Reshaping a minibinder against a Nocardia LapA family protein

The surface covered by the binder is a largely hydrophobic stretch of helices and a proline-rich loop on a LapA family protein from Nocardia. The target sequence may represent just one domain of that protein.

Target sequence: MTWLTGDLVQSIGIALATVIGAVTAWQGRRIAELQRRVAELEEQMADERGKFRSAVRVIRSMRRYIGDLCDAMSRAGLVPPPSPVEIPAELEEEI

The binder has 74 residues and forms two helices.

Starting sequence: MSKKKKKIIKILLELLKELLEKIKIYNKIIKKSLKSVKKDDEEDDAVKIIINALTENAKNFEKLVSEILKSFKN

Here is the predicted structure of the unmutated complex.
Amino acid sequence: MTWLTGDLVQSIGIALATVIGAVTAWQGRRIAELQRRVAELEEQMADERGKFRSAVRVIRSMRRYIGDLCDAMSRAGLVPPPSPVEIPAELEEEI
Amino acid sequence: MSKKKKKIIKILLELLKELLEKIKIYNKIIKKSLKSVKKDDEEDDAVKIIINALTENAKNFEKLVSEILKSFKN
């Protein structure tokens, strides 16, 4: 049991570093894009369709990230949290 | 805007908030697990990096959610 502790940390570290690195880069680009879009549209009527699609993209990324964390925990032998949030039927076509 | 479209947007914003809360729960569990494990110096340094990255990623998602919520307030 004790010698497995170092393996558990390494397993979690490798899986999380891979996921976190990819997500961090995407997050930085997405944050900058959203801030730019907000600045450009302040004088205009907001495009409701554009706002909706921006939100859907963030939802997709968050769901993927949660799934990746869950998979990393399982590979490392940790018990994942309860099942992820269900997508409401009204949104199934959009996500 | 129609009542149906307003309902769909409300559900969308609720989903965003629920996913953000879920990410915070995952972070809490992973951080506890990493901190409870006996570590050598190299592993301790790696754990610190991972914990900082988890914290920053949650802050970034929180910022994305906040900006989306603000964009729908008007």

All structures and changes in binding described here come from computation, with no laboratory measurement. Each variant is built on, and compared with, the best design so far, called the incumbent. Substitutions always refer to binder residues.

1. The first variant is p.Leu12Phe + p.Glu18Phe. On the binder's first helix, Leu12 sits among the target's Phe52, Ala55, Ile59 and Leu91, while Glu18 lies against target Val85. The variant ranks far lower and is discarded. It has no reliable predicted placement on the target. A rigid ring may crowd the pocket around position 12, although either substitution could be responsible.

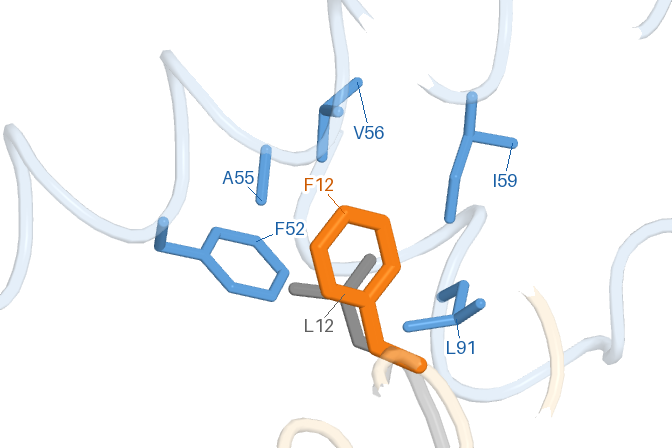
The p.Leu12Phe substitution among target Phe52, Ala55, Ile59 and Leu91, with the old side chain gray, the new one orange and target residues blue. These views use one predicted model apiece and draw its polar contacts as dashes; the text goes by what most predictions agree on, which may be fewer bonds.

2. Further along that helix, p.Leu19Met replaces a leucine touching target Ile59, Met62 and Arg63. The ranking is essentially unchanged, so the incumbent stays. Methionine keeps those neighbors and also reaches target Ile66 and Val85. Both side chains are hydrophobic and similar in size, which may make them interchangeable here.

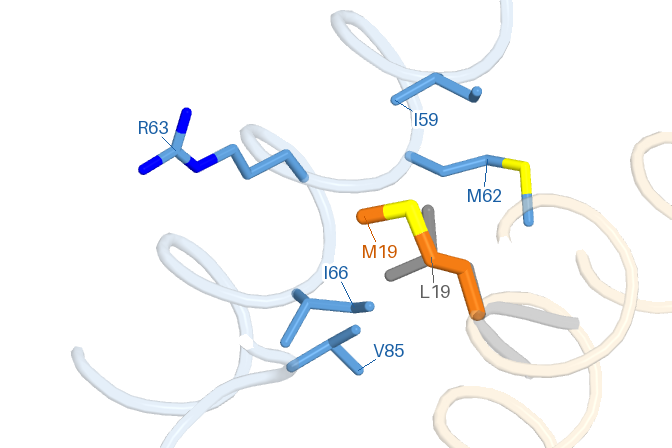
Target Ile59, Met62, Arg63, Ile66 and Val85 around p.Leu19Met.

3. In the loop between the binder's helices, p.Lys38His alters a residue that only grazes target Thr5. The substitution is predicted to be tolerated, without benefit, and is not kept. Histidine finds no lasting partner, as suits a position at the fringe of the interface.

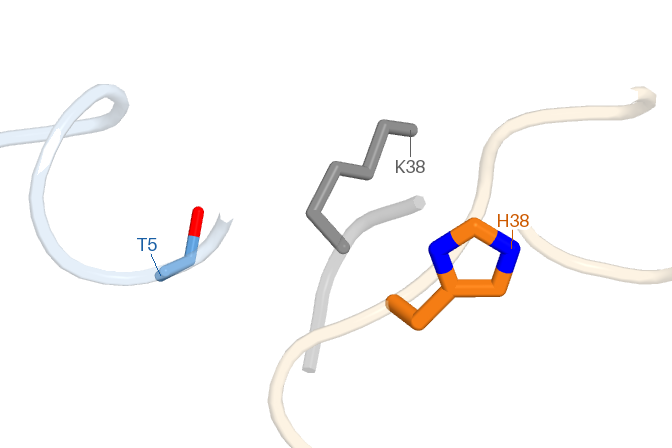
The p.Lys38His substitution near target Thr5.

4. Next comes p.Lys22Tyr + p.Asp40Asn + p.Asn60Glu + p.Phe61Gln. Lys22 touches target Ile66 and Pro84 and hydrogen-bonds to the backbone of target Pro82, while Asp40 has no regular partner. On the second helix, Asn60 hydrogen-bonds to target Gln27, and Phe61 nestles among target Val23, Ser61, Met62 and Tyr65.

The combination scores below the incumbent and is dropped. Tyr22 spreads along the target's proline-rich loop, but Asn40 and Glu60 make no stable contact, and Gln61 retains only target Met62. Losing the ring at 61 is a plausible cost, though it is not tested alone.

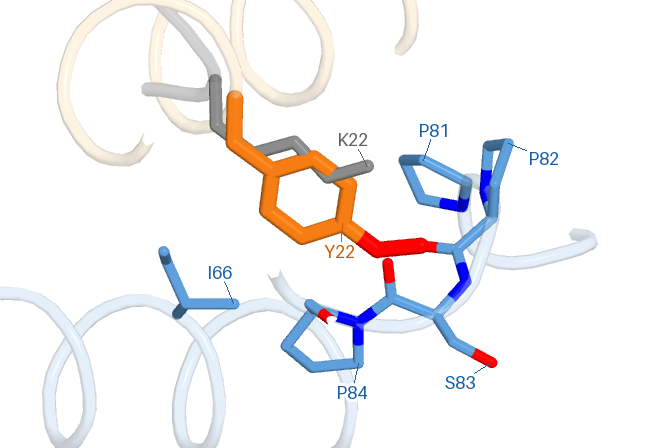
The p.Lys22Tyr substitution beside target Ile66 and the loop from Pro81 to Pro84.

5. The single substitution p.Ile11Lys affects a first-helix residue resting on target Pro88, Glu90 and Leu91. It is predicted to boost binding and becomes the incumbent. Lysine gives up target Leu91 but stays against Pro88 and Glu90. Its hydrocarbon stem can cover the proline, and its positive charge probably complements the glutamate, although no salt bridge is established.

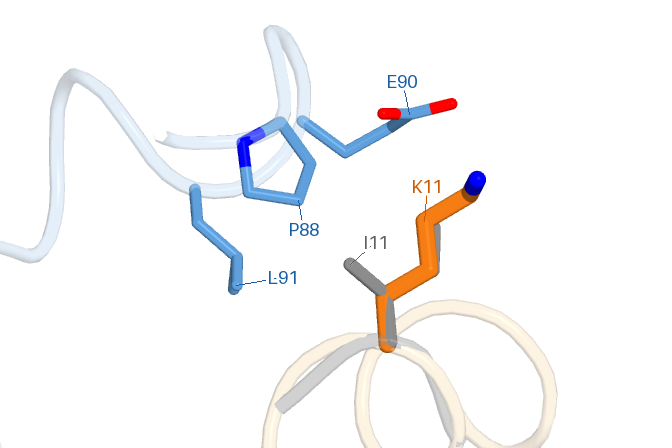
Target Pro88, Glu90 and Leu91 around p.Ile11Lys.

6. With p.Lys11Glu + p.Ile50Phe, the charge beside target Pro88 and Glu90 is reversed, and a second-helix isoleucine touching target Gly13 and Leu16 is enlarged. This variant is inferior by the score, so Lys11 and Ile50 remain. Glu11 brings a negative charge close to target Glu90, and Phe50 has no persistent contact. Repulsion fits the previous result, but the loss at position 50 may also contribute.

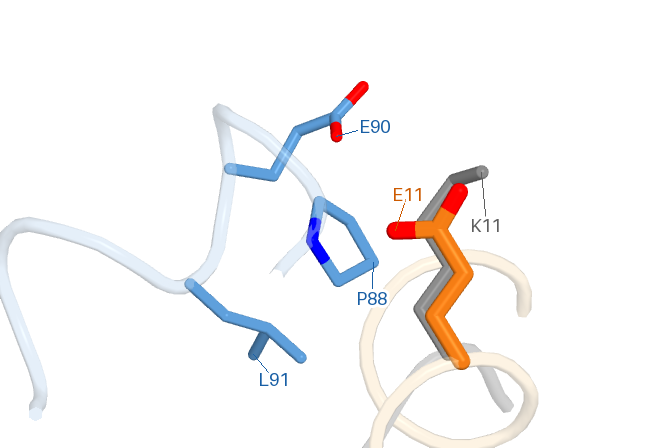
The p.Lys11Glu substitution facing target Pro88, Glu90 and Leu91.

7. Two aromatic residues change in p.Tyr26Leu + p.Phe61Tyr. Tyr26 meets target Ile66, Leu69, Cys70, Met73 and Pro81, and Phe61 meets target Val23, Gln27, Ser61, Met62 and Tyr65. The pair ranks higher and is carried forward.

Leu26 preserves the old contacts except target Met73. Tyr61 stays against target Met62 and Tyr65, reaches Ile31, and adds hydrogen bonds to target Gln27 and Ser61, including the serine's backbone. A hydroxyl-bearing ring seems well matched to this partly polar site, though leucine may share the credit.

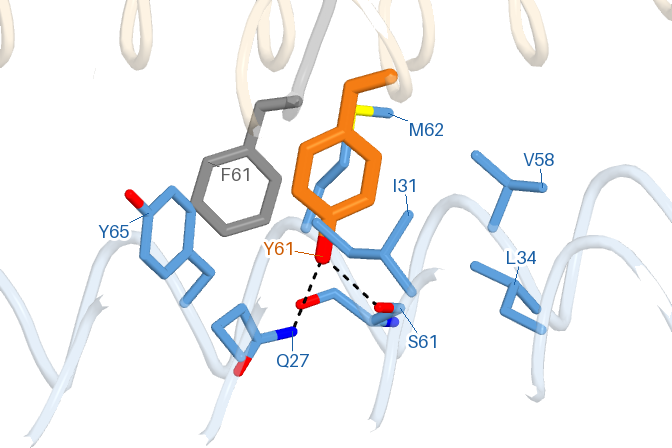
The p.Phe61Tyr substitution with target Gln27, Ile31, Ser61, Met62 and Tyr65.

8. The variant p.Leu16Arg + p.Ser71Arg introduces an arginine on each helix. Leu16 lies against target Val58 and Ile59, and Ser71 touches target Lys51, with a backbone hydrogen bond. The pair is predicted to be severely damaging and is rejected. No dependable bound arrangement emerges, so any reason is tentative: Arg16 could force a charge into a hydrophobic patch, and Arg71 could repel the target's lysine.

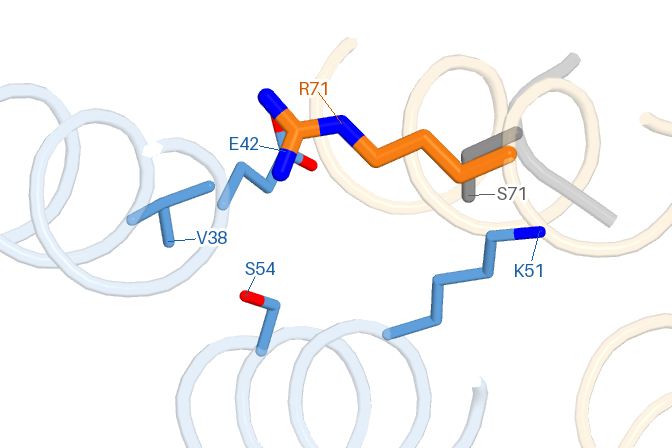
The p.Ser71Arg substitution, laid onto the earlier design's pose, with target Val38, Glu42, Lys51 and Ser54.

9. In p.Leu20Trp, the original first-helix leucine just brushes target Met62. The variant scores level with the incumbent and is not adopted. Tryptophan makes the same marginal contact, suggesting that its extra bulk lies mostly outside the interface.

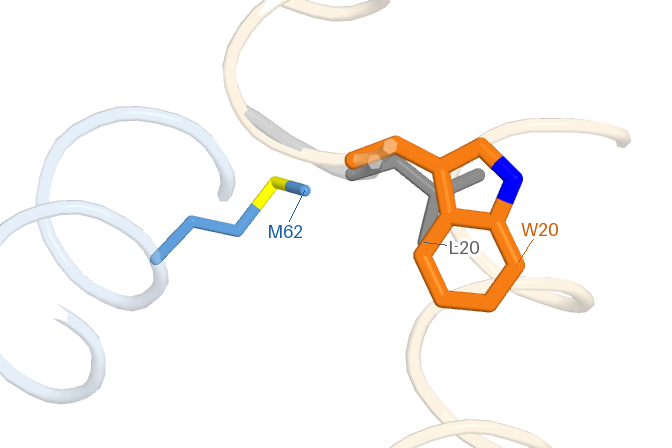
Target Met62 beside p.Leu20Trp.

10. The substitutions p.Ile23Leu + p.Lys38Arg are both conservative. Ile23 contacts target Met62, Tyr65 and Ile66, while Lys38 now skims target Gln10. Predicted binding hardly moves, and the incumbent stands. Leu23 keeps target Tyr65 and Ile66 but loses Met62, and Arg38 does not engage. Either aliphatic shape appears adequate at 23.

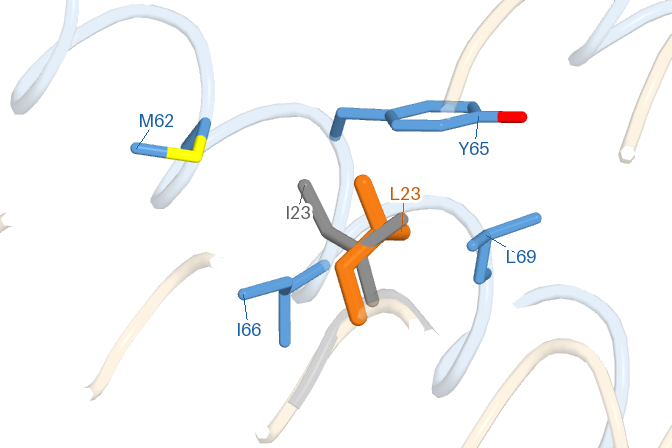
The p.Ile23Leu substitution among target Met62, Tyr65, Ile66 and Leu69.

11. This variant combines p.Lys5Ser + p.Lys22Tyr + p.Asp41Glu + p.Asn60Glu. Neither Lys5 nor Asp41 has a regular target partner. Lys22 currently touches target Ile66 and Val85 and hydrogen-bonds to the backbone of target Ser83, while Asn60 rests against target Gln35. The set is superior by the score and takes over as incumbent.

Tyr22 lies along target Ile66, Pro82, Ser83 and Pro84 and hydrogen-bonds to the backbone of target Pro81. Glu60 hydrogen-bonds to target Gln35, while Ser5 and Glu41 remain unengaged. Aromatic rings often sit well against prolines, so Tyr22 may help, but no substitution is isolated. Tyr22 and Glu60 also appear in variant 4, which hints that Gln61 or the different background accounts for that result.

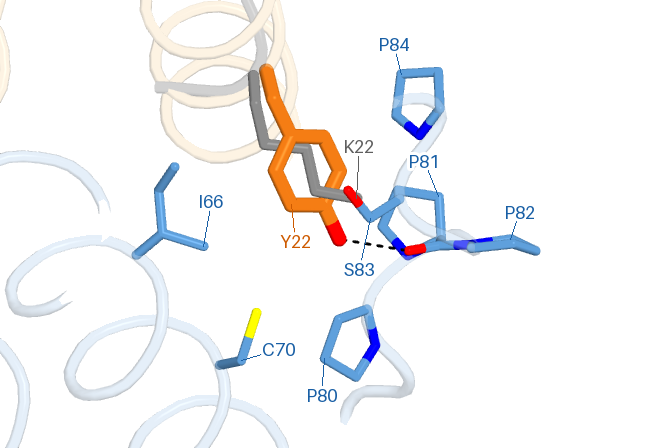
The p.Lys22Tyr substitution with target Ile66, Cys70 and the loop from Pro80 to Pro84.

12. In p.Leu12Val + p.Leu64Tyr, one leucine shrinks and another gives way to a ring. Leu12 occupies the pocket of target Phe52, Ala55, Ile59 and Leu91, and Leu64, on the second helix, touches target Leu34, Gln35 and Val58. The changes are predicted to diminish binding and are set aside. Val12 no longer reaches target Ala55 or Ile59, and Tyr64 keeps only target Val58. Poorer packing at either site could explain the drop.

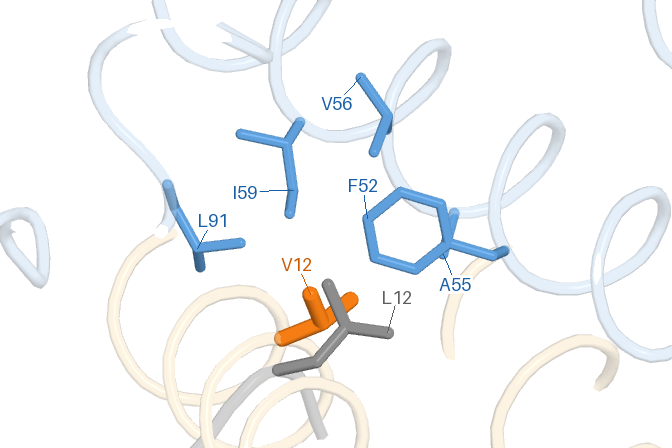
Target Phe52, Ala55, Ile59 and Leu91 around p.Leu12Val.

13. The pair p.Leu12Ile + p.Ile50Ala revisits that pocket and trims Ile50, which now lies against target Ala17, Ile20 and Gly21. It ranks lower, and neither change is kept. Ile12 misses target Ala55, Ala50 retains only target Ile20, and binder Ile8 loses target Phe52. Isoleucine branches nearer the backbone than leucine and may fit less well, but the smaller side chain at 50 is an equally plausible cause.

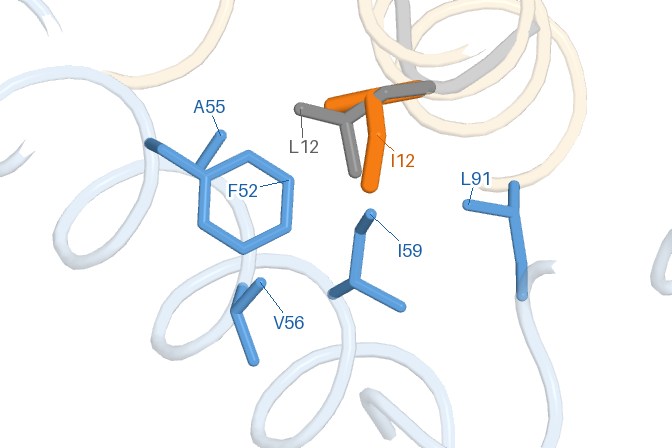
The p.Leu12Ile substitution with target Phe52, Ala55, Ile59 and Leu91.

14. The variant p.Ile29Tyr + p.Asn57Met alters both helices. Ile29 touches target Met73 and Pro81. Asn57 lies against target Ile31 and Tyr65 and hydrogen-bonds to that tyrosine and to the backbone of target Thr24. The score is about the same, leaving the incumbent in place. Tyr29 keeps the same partners, while Met57 trades the hydrogen bonds for contact with target Gln27, Gly28, Ile31 and Tyr65. Broader packing may offset the lost bonds.

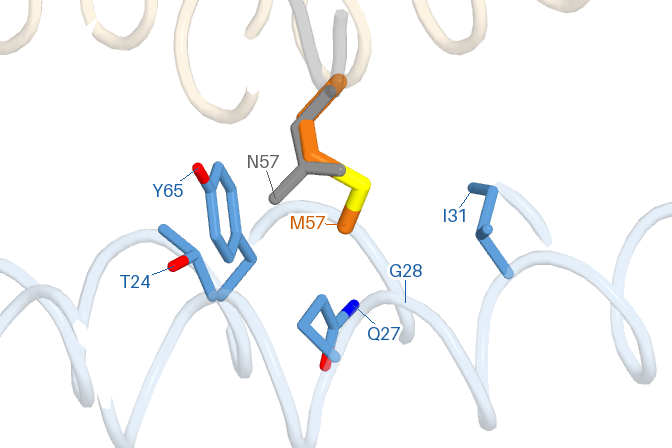
The p.Asn57Met substitution among target Thr24, Gln27, Gly28, Ile31 and Tyr65.

15. With p.Leu12Trp + p.Asn57Thr, the leucine in the target's Phe52 pocket and the asparagine bonded to target Thr24 and Tyr65 change together. The variant scores far below the incumbent and is discarded. Trp12 extends to target Val56, Glu94 and Ile95 but loses Ala55, and binder Ile8 comes away from target Phe52. Thr57 touches only target Tyr65, without the hydrogen bonds. The large ring may distort the fit despite its wider reach, and threonine may add to the cost.

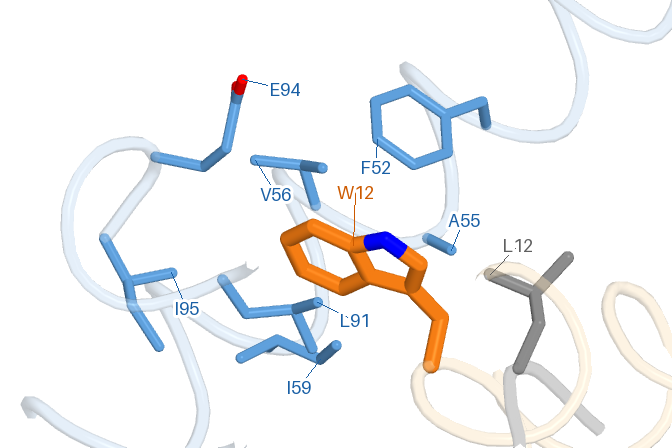
The p.Leu12Trp substitution with target Phe52, Val56, Ile59, Leu91, Glu94 and Ile95.

16. On its own, p.Asn57Ile replaces the same partner of target Thr24, Ile31 and Tyr65. It is predicted to be damaging, so asparagine stays. Isoleucine touches target Thr24, Gln27, Ile31 and Tyr65 but forms neither hydrogen bond. Methionine also lacks those bonds and is tolerated alongside Tyr29, so shape may matter too: a flexible chain might compensate where a β-branched one cannot.

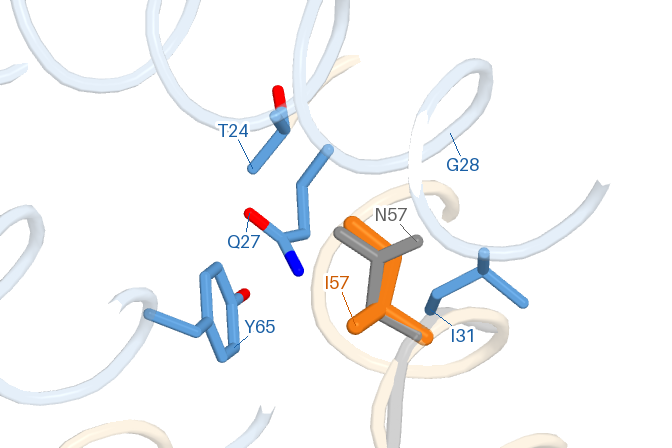
Target Thr24, Gln27, Gly28, Ile31 and Tyr65 around p.Asn57Ile.

17. Both substitutions in p.Ile9Ala + p.Leu19Met fall on the first helix. Ile9 touches target Glu48, and Leu19 now contacts target Ile59, Met62, Arg63, Ile66 and Val85. The variant is inferior by the score and is not retained. Met19 keeps all these neighbors, whereas Ala9 loses its contact and binder Ile8 again leaves target Phe52. Since Met19 alone is neutral in an earlier background, shortening position 9 is the likelier cause.

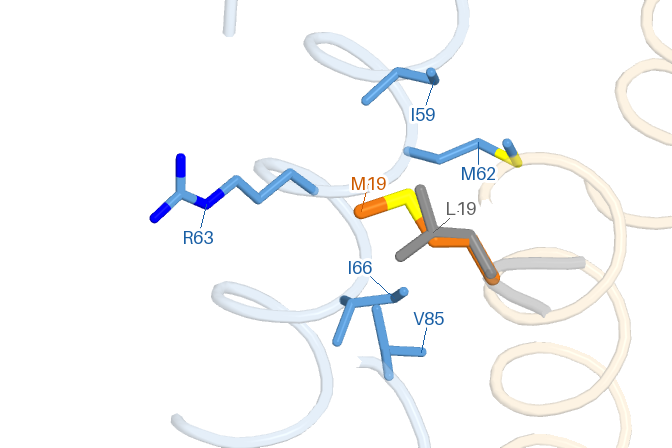
The p.Leu19Met substitution beside target Ile59, Met62, Arg63, Ile66 and Val85.

The best design overall is variant 11, which carries p.Lys5Ser + p.Ile11Lys + p.Lys22Tyr + p.Tyr26Leu + p.Asp41Glu + p.Asn60Glu + p.Phe61Tyr. It ranks far higher than the starting design, and its interface is predicted with confidence.

Final sequence: MSKKSKKIIKKLLELLKELLEYIKILNKIIKKSLKSVKKDEEEDDAVKIIINALTENAKEYEKLVSEILKSFKN

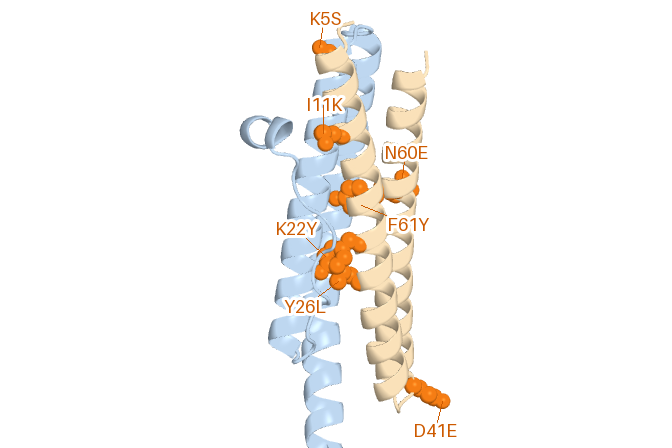
The whole final complex, with the target pale blue, the binder pale orange and side chains that differ from the start as orange spheres.

Against this target, the predictions favor a core of medium-sized aliphatic side chains. Binder Leu12, Leu16, Leu19, Ile23 and Leu26 follow the target's hydrophobic strip from Phe52 to Met73, with Ile9 at one end and Ile50 and Leu64 contributing from the second helix. Position 12 looks especially selective, although it is never changed alone. Around this core, the predictions favor lysine at 11 near target Glu90, the best-isolated gain. They also support tyrosine at 22 along the proline-rich loop, and hydrogen bonds from Asn57, Glu60 and Tyr61 to target Thr24, Gln27, Gln35, Ser61 and Tyr65.

The same predictions argue against isoleucine at 57. With less certainty, because these changes come in combinations, they disfavor rings or β-branched residues at 12, alanine at 9, a negative charge at 11, arginine at 16 or 71, alanine or phenylalanine at 50, loss of the ring at 61, and tyrosine at 64. The substitutions tried at the peripheral positions 20 and 38 make little predicted difference.